Student: The target is a polyketide cyclase from Brachybacterium: MSLPPVLVRLFDAENRRDWSDLAALLHPDVEWTVVPSQRGRSVGIAAYLERLEGAYSESGGTTLKVRHVIRGGDDLTATELVDQDGGVSLEVFQLEDGRVRRTWEYLFHAPVQEISAGDELPAAPG

The starting design is an 83-residue minibinder: SSSETKFIYKLAQALVEDIILFAKLLKENGDDDELEEDIRNAVKLLKFGVNYAKDDPEFRKKYSSLIDKHSDEFSEIYEKYFN

Co-folded model of the target and the binder:
């Protein structure tokens, strides 16, 4: 299942720090919720951009790749995002009228379980 | 297991915990259309993720353990939201 075109453009705009292009992809009433570590919610395009710009001003110039995509019914899409440093986050997007209406962001905290295809091998027999 | 199975399980875990929390808040604070919608969206995505990974034995074992861990909270939620 491929990433919806609006999300392709969203991540591309984010990686280019083109906030004008990114804003055009957001519903006017867009909501961004960070869970479970934070129960805060931003509402509206301005708040969304302020939070996003703030994250990059503190974190520097990382870029995001989409590693896994799961599309749900009724315009829901879950993505596993990986930054250049190997940080992993999970974001769920709800689309409405071809724009991002809601996001839920899950940050994995300490103790952070490593996610690896090779971790299922016994590290050493015995 | 595959990196996909670990991703889907982490998604399922986060969704189950959110559903339980939001349902508890809804019950304690009364009607809230936004919370109700958030629960229903989380349920939709959880059903999709479970259906996507249901044939993976490792996912089934982990997910079953997750639901068993929250069985008291989840029984009431299941009747209302998982029809």
């Amino acid at each position: 299942m491929s990433l919806p075109p609006v999300l392709v453009r969203l991540f591309d705009a984010e990686n280019r720090r083109d906030w004008s292009d990114l804003a055009a992809l957001l519903h006017p009433d867009v909501e961004w919720t960070v869970v479970p570590s934070q129960r805060g919610r931003s509402v509206g395009i301005a708040a969304y951009l302020e939070r996003l710009e703030g994250a990059y001003s503190e974190s520097g110039g990382t870029t995001l790749k989409v590693r896994h995509v799961i599309r749900g019914g009724d315009d829901l899409t879950a993505t596993e995002l990986v930054d250049q440093d190997g940080g992993v986050s999970l974001e769920v997007f709800q689309l409405e009228d071809g724009r991002v209406r809601r996001t839920w962001e899950y940050l994995f905290h300490a103790p952070v379980q490593e996610i690896s295809a090779g971790d299922e091998l016994p590290a050493a027999p015995g | 297991s595959s990196s996909e199975t670990k991703f889907i399980y982490k998604l399922a875990q986060a969704l189950v915990e959110d559903i339980i929390l939001f349902a508890k808040l809804l019950k304690e604070n009364g009607d809230d259309d936004e919370l109700e919608e958030d629960i229903r969206n989380a349920v939709k995505l959880l059903k999709f993720g479970v259906n996507y990974a249901k044939d993976d034995p490792e996912f089934r074992k982990k997910y079953s353990s997750l639901i068993d861990k929250h069985s008291d909270e989840f029984s009431e939620i299941y009747e209302k939201y998982f029809n």

Where do they meet?

Tutor: Mostly on the target's strands. The binder's first helix lies against target His68, Ile70, Leu90 and Tyr106, while its second reaches target Gly72, Leu76, Val92 and Trp104 and forms salt bridges with Arg41 and Arg102. Every structure and outcome here is computed, with no laboratory measurement behind it.

Student: Do K6I and K10N make the binder less effective?

Tutor: No, more effective, by prediction, and both are kept. Binder Lys6 grazes target Ser116 and Glu120, whereas Ile6 has no steady partner. Binder Lys10 rests on target Phe108, while Asn10 only brushes it and Leu90. These contacts don't explain the gain.

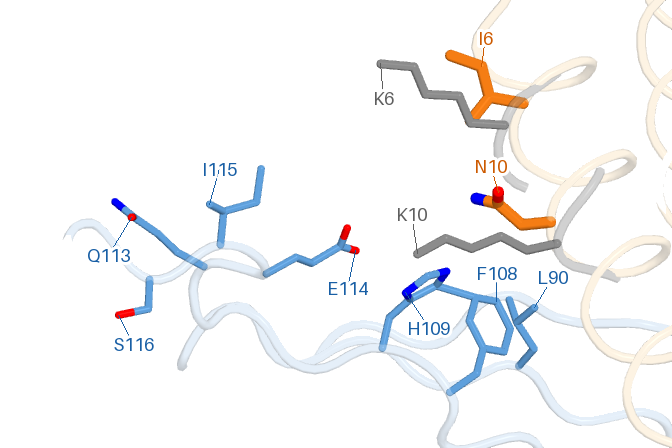
K10N and K6I near target Leu90, Phe108 and Ser116, with old side chains gray, new ones orange and target residues blue. In every panel, a dashed line is a polar contact in that particular model; the text counts only contacts that most of the models share.

Student: With F7D, E37Q and L45I, is affinity gained or lost against the best design so far?

Tutor: Much predicted affinity is lost, and no reliable pose emerges. Binder Phe7 normally spreads across target His68, Ile70, Ala78, Thr79, Glu80 and Leu90. Putting a small, charged aspartate beside Glu80 is a plausible cause. However, binder Leu45, on target Leu76 and Val92, also changes, as does Glu37, which grazes target Arg102.

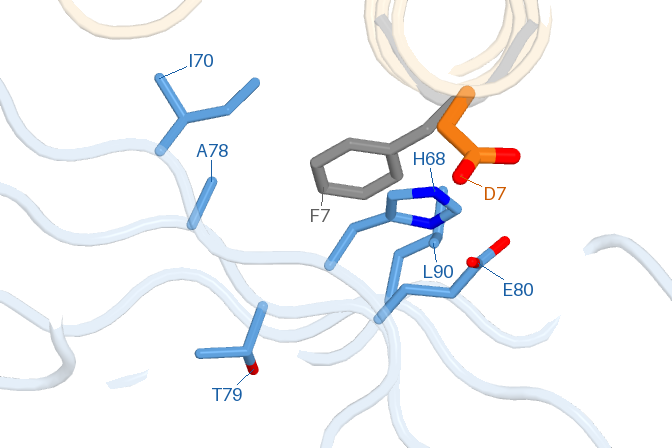
F7D laid onto the earlier pose, with target His68, Ile70, Glu80 and Leu90.

Student: Would S3H, F7S and A14M give a stronger or weaker candidate?

Tutor: Far weaker, the prediction suggests, again without a trustworthy pose. The replacements disturb binder Ser3's hydrogen bond to target His68, Ala14's fit against target Tyr106 and Phe108, and Phe7's broad footprint. Both variants lacking that ring fare badly, which hints at its importance without isolating it.

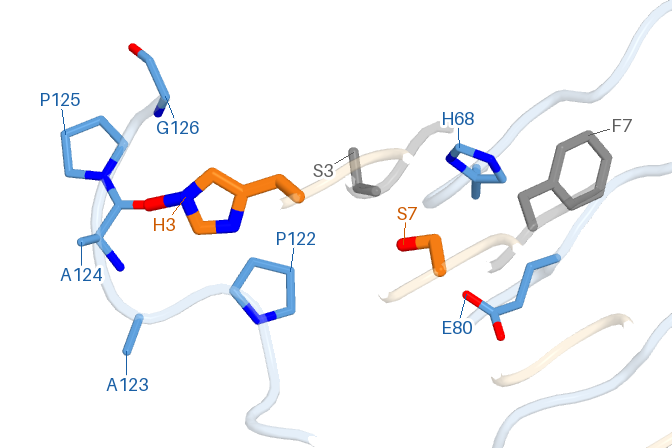
F7S and S3H near target His68 and Glu80.

Student: Would L11Y with F48Y bind better or worse than the best design so far?

Tutor: Worse, as modelled. Binder Tyr11 keeps leucine's contact with target Ala78 and adds Leu90; binder Tyr48 keeps phenylalanine's with target Gly72 and adds Leu76. But the pose shifts, perhaps because the added bulk or hydroxyl groups fit poorly on this largely nonpolar surface.

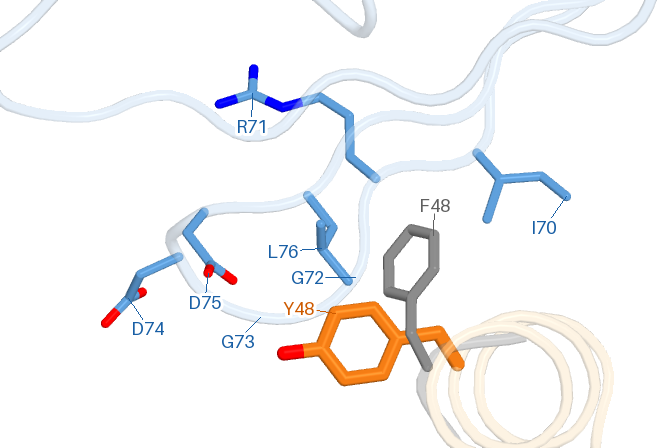
F48Y beside target Ile70, Gly72 and Leu76.

Student: Is it fair to say that E37Q, N41F and F48W outperform the best design so far?

Tutor: No, they are predicted to underperform badly. Binder Gln37 loses a faint contact with target Arg102. Binder Phe41 adds target Leu76 to asparagine's Trp104 contact, and Trp48 spreads from target Gly72 to Ile70, Arg71, Leu76, Thr77 and Ala78. Yet the binder moves, and its Asp18 leaves target Tyr106. Larger rings may gain local contacts at the expense of the overall fit.

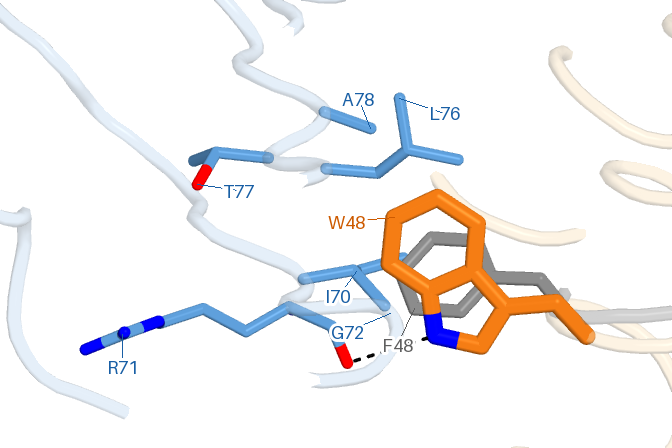
F48W with target Ile70, Gly72, Leu76 and Ala78, the old binder laid onto the new pose.

Student: In what direction, if any, would L45E and F48I move binding?

Tutor: Steeply downward in the prediction, with no dependable pose. Glutamate brings a charge to where binder Leu45 meets nonpolar target Leu76 and Val92, which may be costly to bury. Branched isoleucine might also fit poorly where binder Phe48 lies on target Gly72.

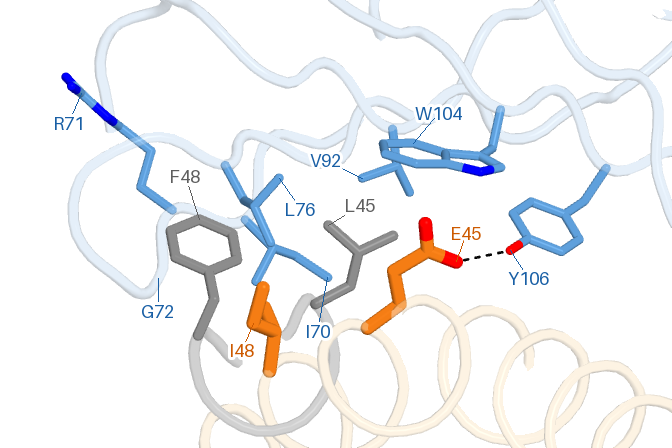
L45E and F48I near target Gly72, Leu76 and Val92.

Student: Do D38S and Y52N render the binder less effective?

Tutor: Yes, less effective, as computed. Binder residue 38 trades a salt bridge with target Arg41 for a hydrogen bond to Trp104. Binder Asn52 touches target Ile70, as tyrosine does, and binder Asn41 picks up target Leu76. The missing charge pair is a plausible cause.

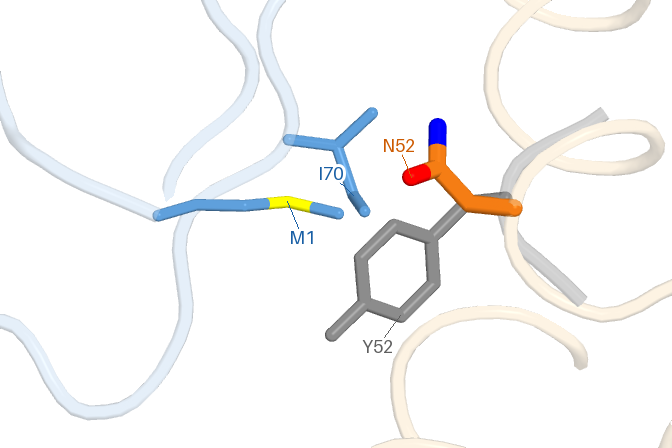
Y52N with target Met1 and Ile70, the old binder laid onto the new pose.

Student: Does the A42R, L45Q variant gain or lose affinity?

Tutor: It gains predicted affinity and becomes the best design so far. Binder Arg42 hydrogen-bonds to target Ser37, where alanine has no steady contact. Binder Gln45 gives up target Leu76, keeps Val92, meets Trp104 and hydrogen-bonds to Tyr106. Unlike glutamate, glutamine offers polar bonding without a charge, which may suit this spot. The binder resettles: its Leu11 gains target Val92 and Tyr106, while its Ala14 and Asp18 leave target Phe108 and Tyr106, respectively.

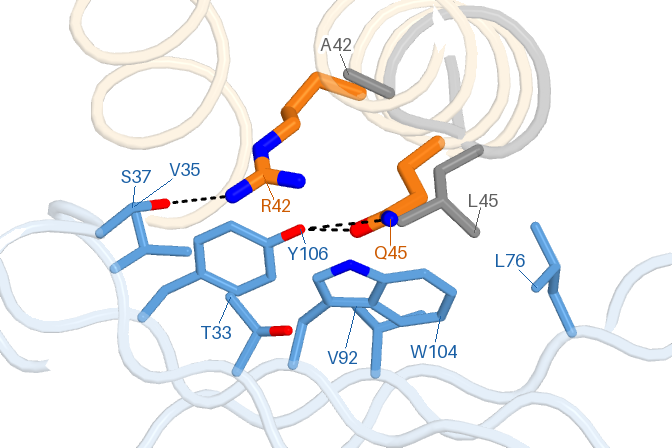
L45Q and A42R with target Ser37, Val92, Trp104 and Tyr106.

Student: Is E4M with F48R a stronger or weaker candidate?

Tutor: Much weaker, it seems from the prediction. Binder Met4 sits against target His68 and Ile70, which glutamate only skims. Binder Arg48 hydrogen-bonds to target Gly72's backbone and forms a salt bridge with Asp75, but loses phenylalanine's packing on Ile70, Arg71 and Ala78, and the pose changes. The polar bonds may not repay that loss.

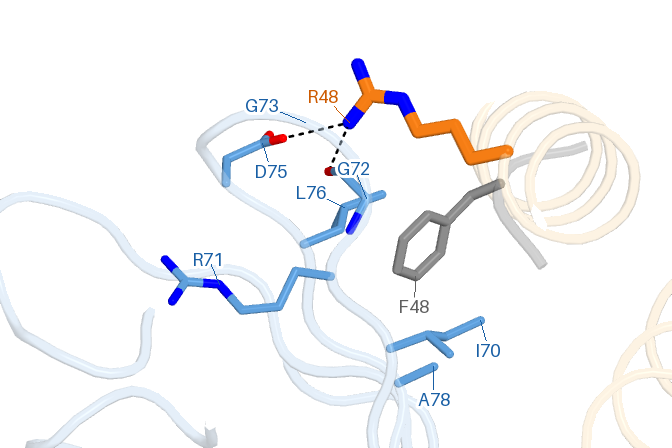
F48R beside target Ile70, Gly72, Asp75 and Ala78.

Student: Would N10T, L15T and N41E bind better or worse?

Tutor: Far worse, by computation, and no convincing pose appears. Beforehand, binder Asn10, Leu15 and Asn41 rest on target Phe108, Tyr106 and Trp104, respectively. Short threonines and a charged glutamate may cover these aromatic rings poorly, but the effects cannot be separated.

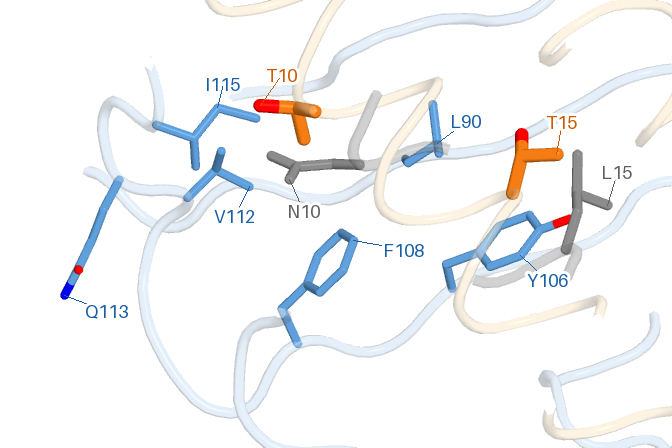
N10T and L15T near target Tyr106 and Phe108.

Student: Does I8M outperform the best design so far?

Tutor: No, it is expected to underperform by a wide margin. Both side chains pack against target Ile70. The pose shifts, and binder Glu4, Leu11 and Phe48 even gain contacts with target Ile70, Leu90 and Thr77, respectively, so contacts alone don't explain the drop. Perhaps compact, branched isoleucine seats the helix better than flexible methionine.

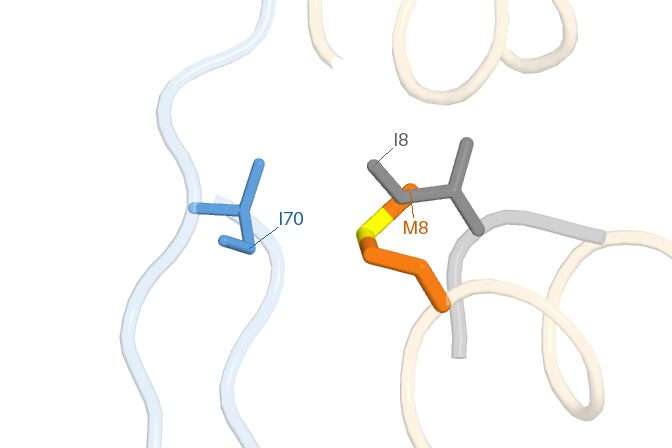
I8M against target Ile70.

Student: Which way, if any, does F48M move binding?

Tutor: Upward in the prediction, and it is carried forward. Binder Met48 keeps phenylalanine's contacts with target Arg71, Gly72 and Leu76, while giving up Ile70 and Ala78. This lone replacement suggests that a pliable, unbranched, nonpolar chain fits over Gly72 better than a rigid ring.

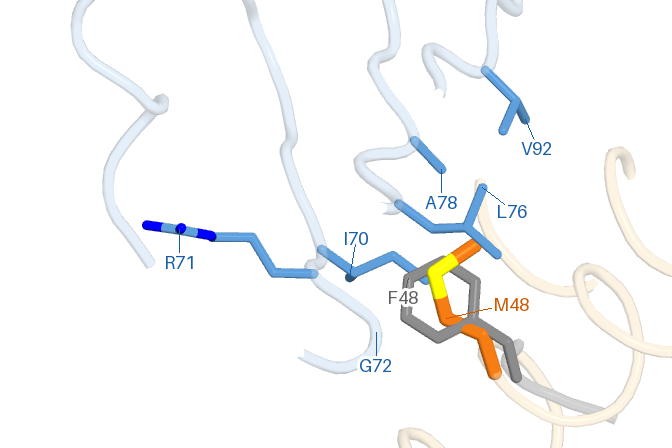
F48M with target Arg71, Gly72 and Leu76.

Student: Do S1K and E4T make the binder less effective?

Tutor: Yes, predicted binding weakens. Binder Glu4 packs on target His68 and shares a backbone hydrogen bond with it, whereas Thr4 merely grazes it. Binder Lys1 also loses serine's faint touch there. A looser hold on His68 may be responsible.

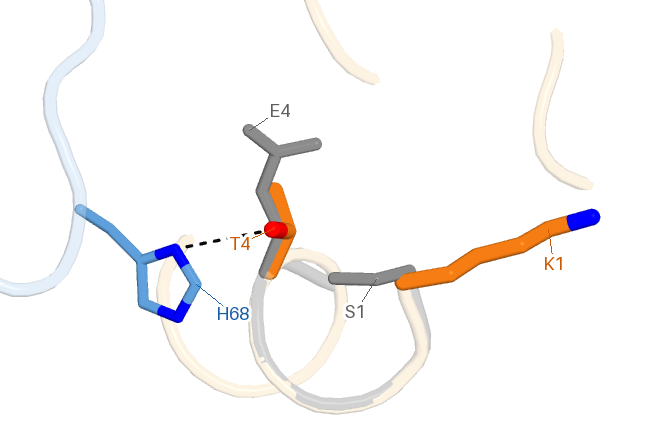
E4T and S1K near target His68.

Student: Is affinity gained or lost with E4F and F22L?

Tutor: Gained, as modelled, and both are kept. Binder Phe4 preserves the His68 contacts and extends onto target Ile70, a natural partner for a nonpolar ring. Binder Leu22 brushes target Ser37, where phenylalanine has no steady contact. In the shifted pose, binder Asp18 and Arg42 hydrogen-bond to that serine, while binder Leu11 and Lys44 leave target Val92 and Leu76. Either replacement could be helping.

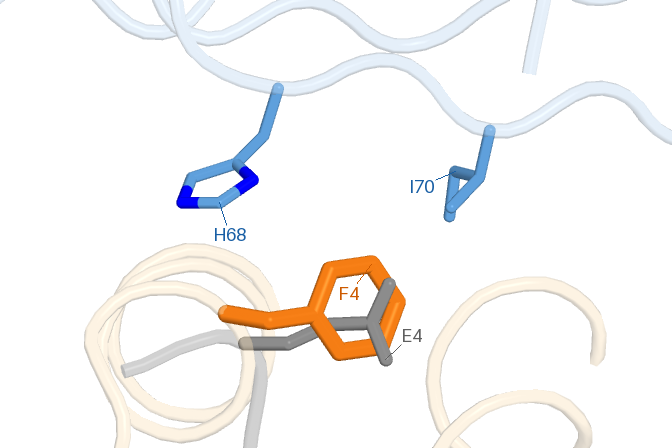
E4F beside target His68 and Ile70.

Student: Would Y9H, R42K and M48E make a stronger or weaker candidate?

Tutor: A far weaker one, the prediction indicates. Binder residue 9 has no steady target contact either way, and binder Lys42 retains arginine's bond to target Ser37. Binder Glu48 keeps only target Gly72, shedding Ile70, Arg71 and Leu76, so charge on this patch is the likeliest problem. The binder shifts, and its Phe4 loses the backbone bond to target His68. Salt bridges form with target Arg102 and Asp75, while one with Asp74 breaks.

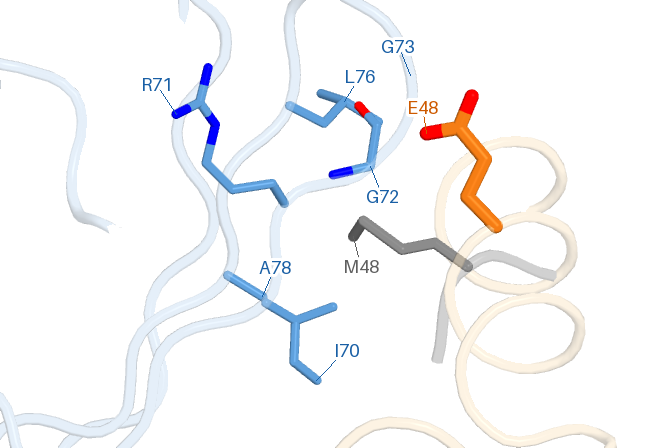
M48E near target Ile70, Arg71, Gly72 and Leu76.

Student: Would S1L with Y52A bind better or worse?

Tutor: Neither; predicted binding is about the same, and the variant is not kept. Binder Leu1 loses serine's glancing contact with target Asp119. Binder Ala52 still touches target Ile70, but lacks tyrosine's packing on Met1 and Arg71 and its bond to Arg71's backbone. As the pose adjusts, binder Lys44 swaps target Asp74 for Leu76. The tyrosine appears dispensable.

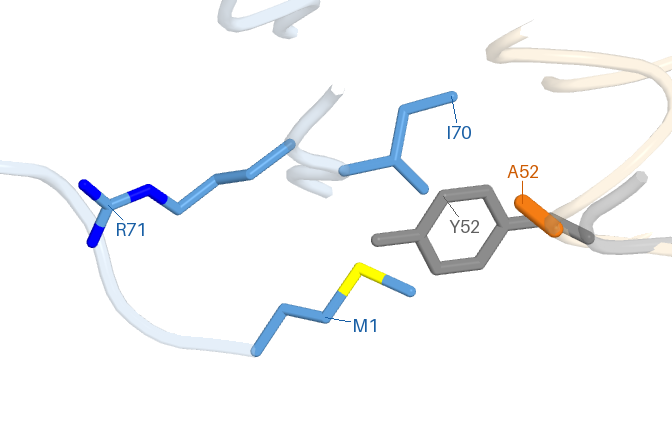
Y52A with target Met1, Ile70 and Arg71.

Student: Do N41L, G49V and Y52A outperform the best design so far?

Tutor: Yes, they are predicted to, and all are kept. Binder Leu41 adds target Arg102 to asparagine's Trp104 contact. Binder Val49 packs on target Ile70, which glycine hardly reaches, and Ala52 again keeps only Ile70. With the pose shifted, binder Leu11 regains target Val92, Phe7 leaves target Ile70, and Lys44 trades target Asp74 for Asp75 and Leu76. Since Y52A brings no gain alongside S1L, the new nonpolar packing at 41 and 49 is the likelier source.

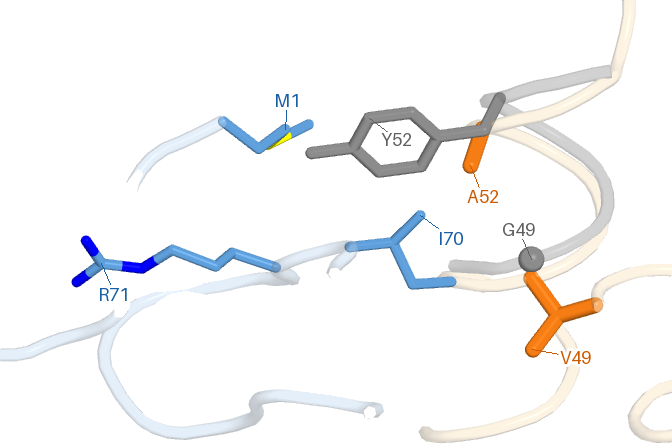
Y52A and G49V with target Met1, Ile70 and Arg71.

Student: Which design is best overall?

Tutor: That last variant, with a confidently modelled interface and far better predicted binding than the start: SSSFTIFIYNLAQALVEDIILLAKLLKENGDDDELEEDIRLRVKQLKMVVNAAKDDPEFRKKYSSLIDKHSDEFSEIYEKYFN

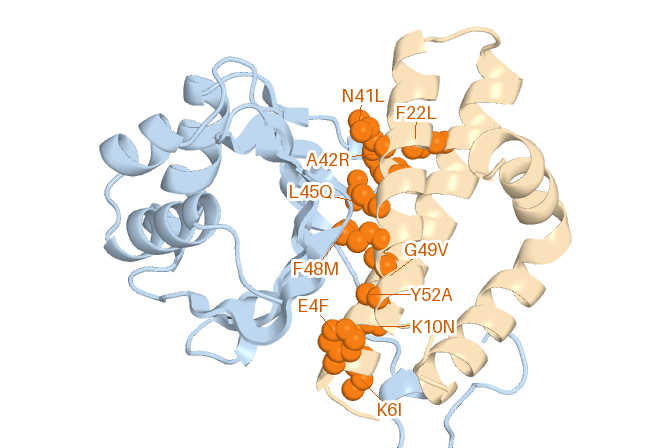
The whole final complex, target pale blue and binder pale orange, with side chains that differ from the start as orange spheres.

Student: What does this target want from a binder?

Tutor: The predictions favor nonpolar cover around target His68, Ile70 and Leu90, supplied by binder Phe4, Phe7, Ile8, Leu11 and Val49, with flexible Met48 over target Gly72 and Leu76. Binder Leu15 and Leu41 cover target Tyr106 and Trp104.

They also favor polar groups with matching partners: binder Gln45 for target Tyr106, Asp18 and Arg42 for target Ser37, and binder Glu37, Asp38 and Lys44 for target Arg102, Arg41 and Asp75, respectively.

They disfavor methionine at binder position 8. More tentatively, because those replacements come in combinations, they argue against small polar residues at 7 or 15, glutamate at 41 or 45, losing the charge at 38, and charged residues or larger rings at 48. Extra contacts alone do not guarantee better predicted binding.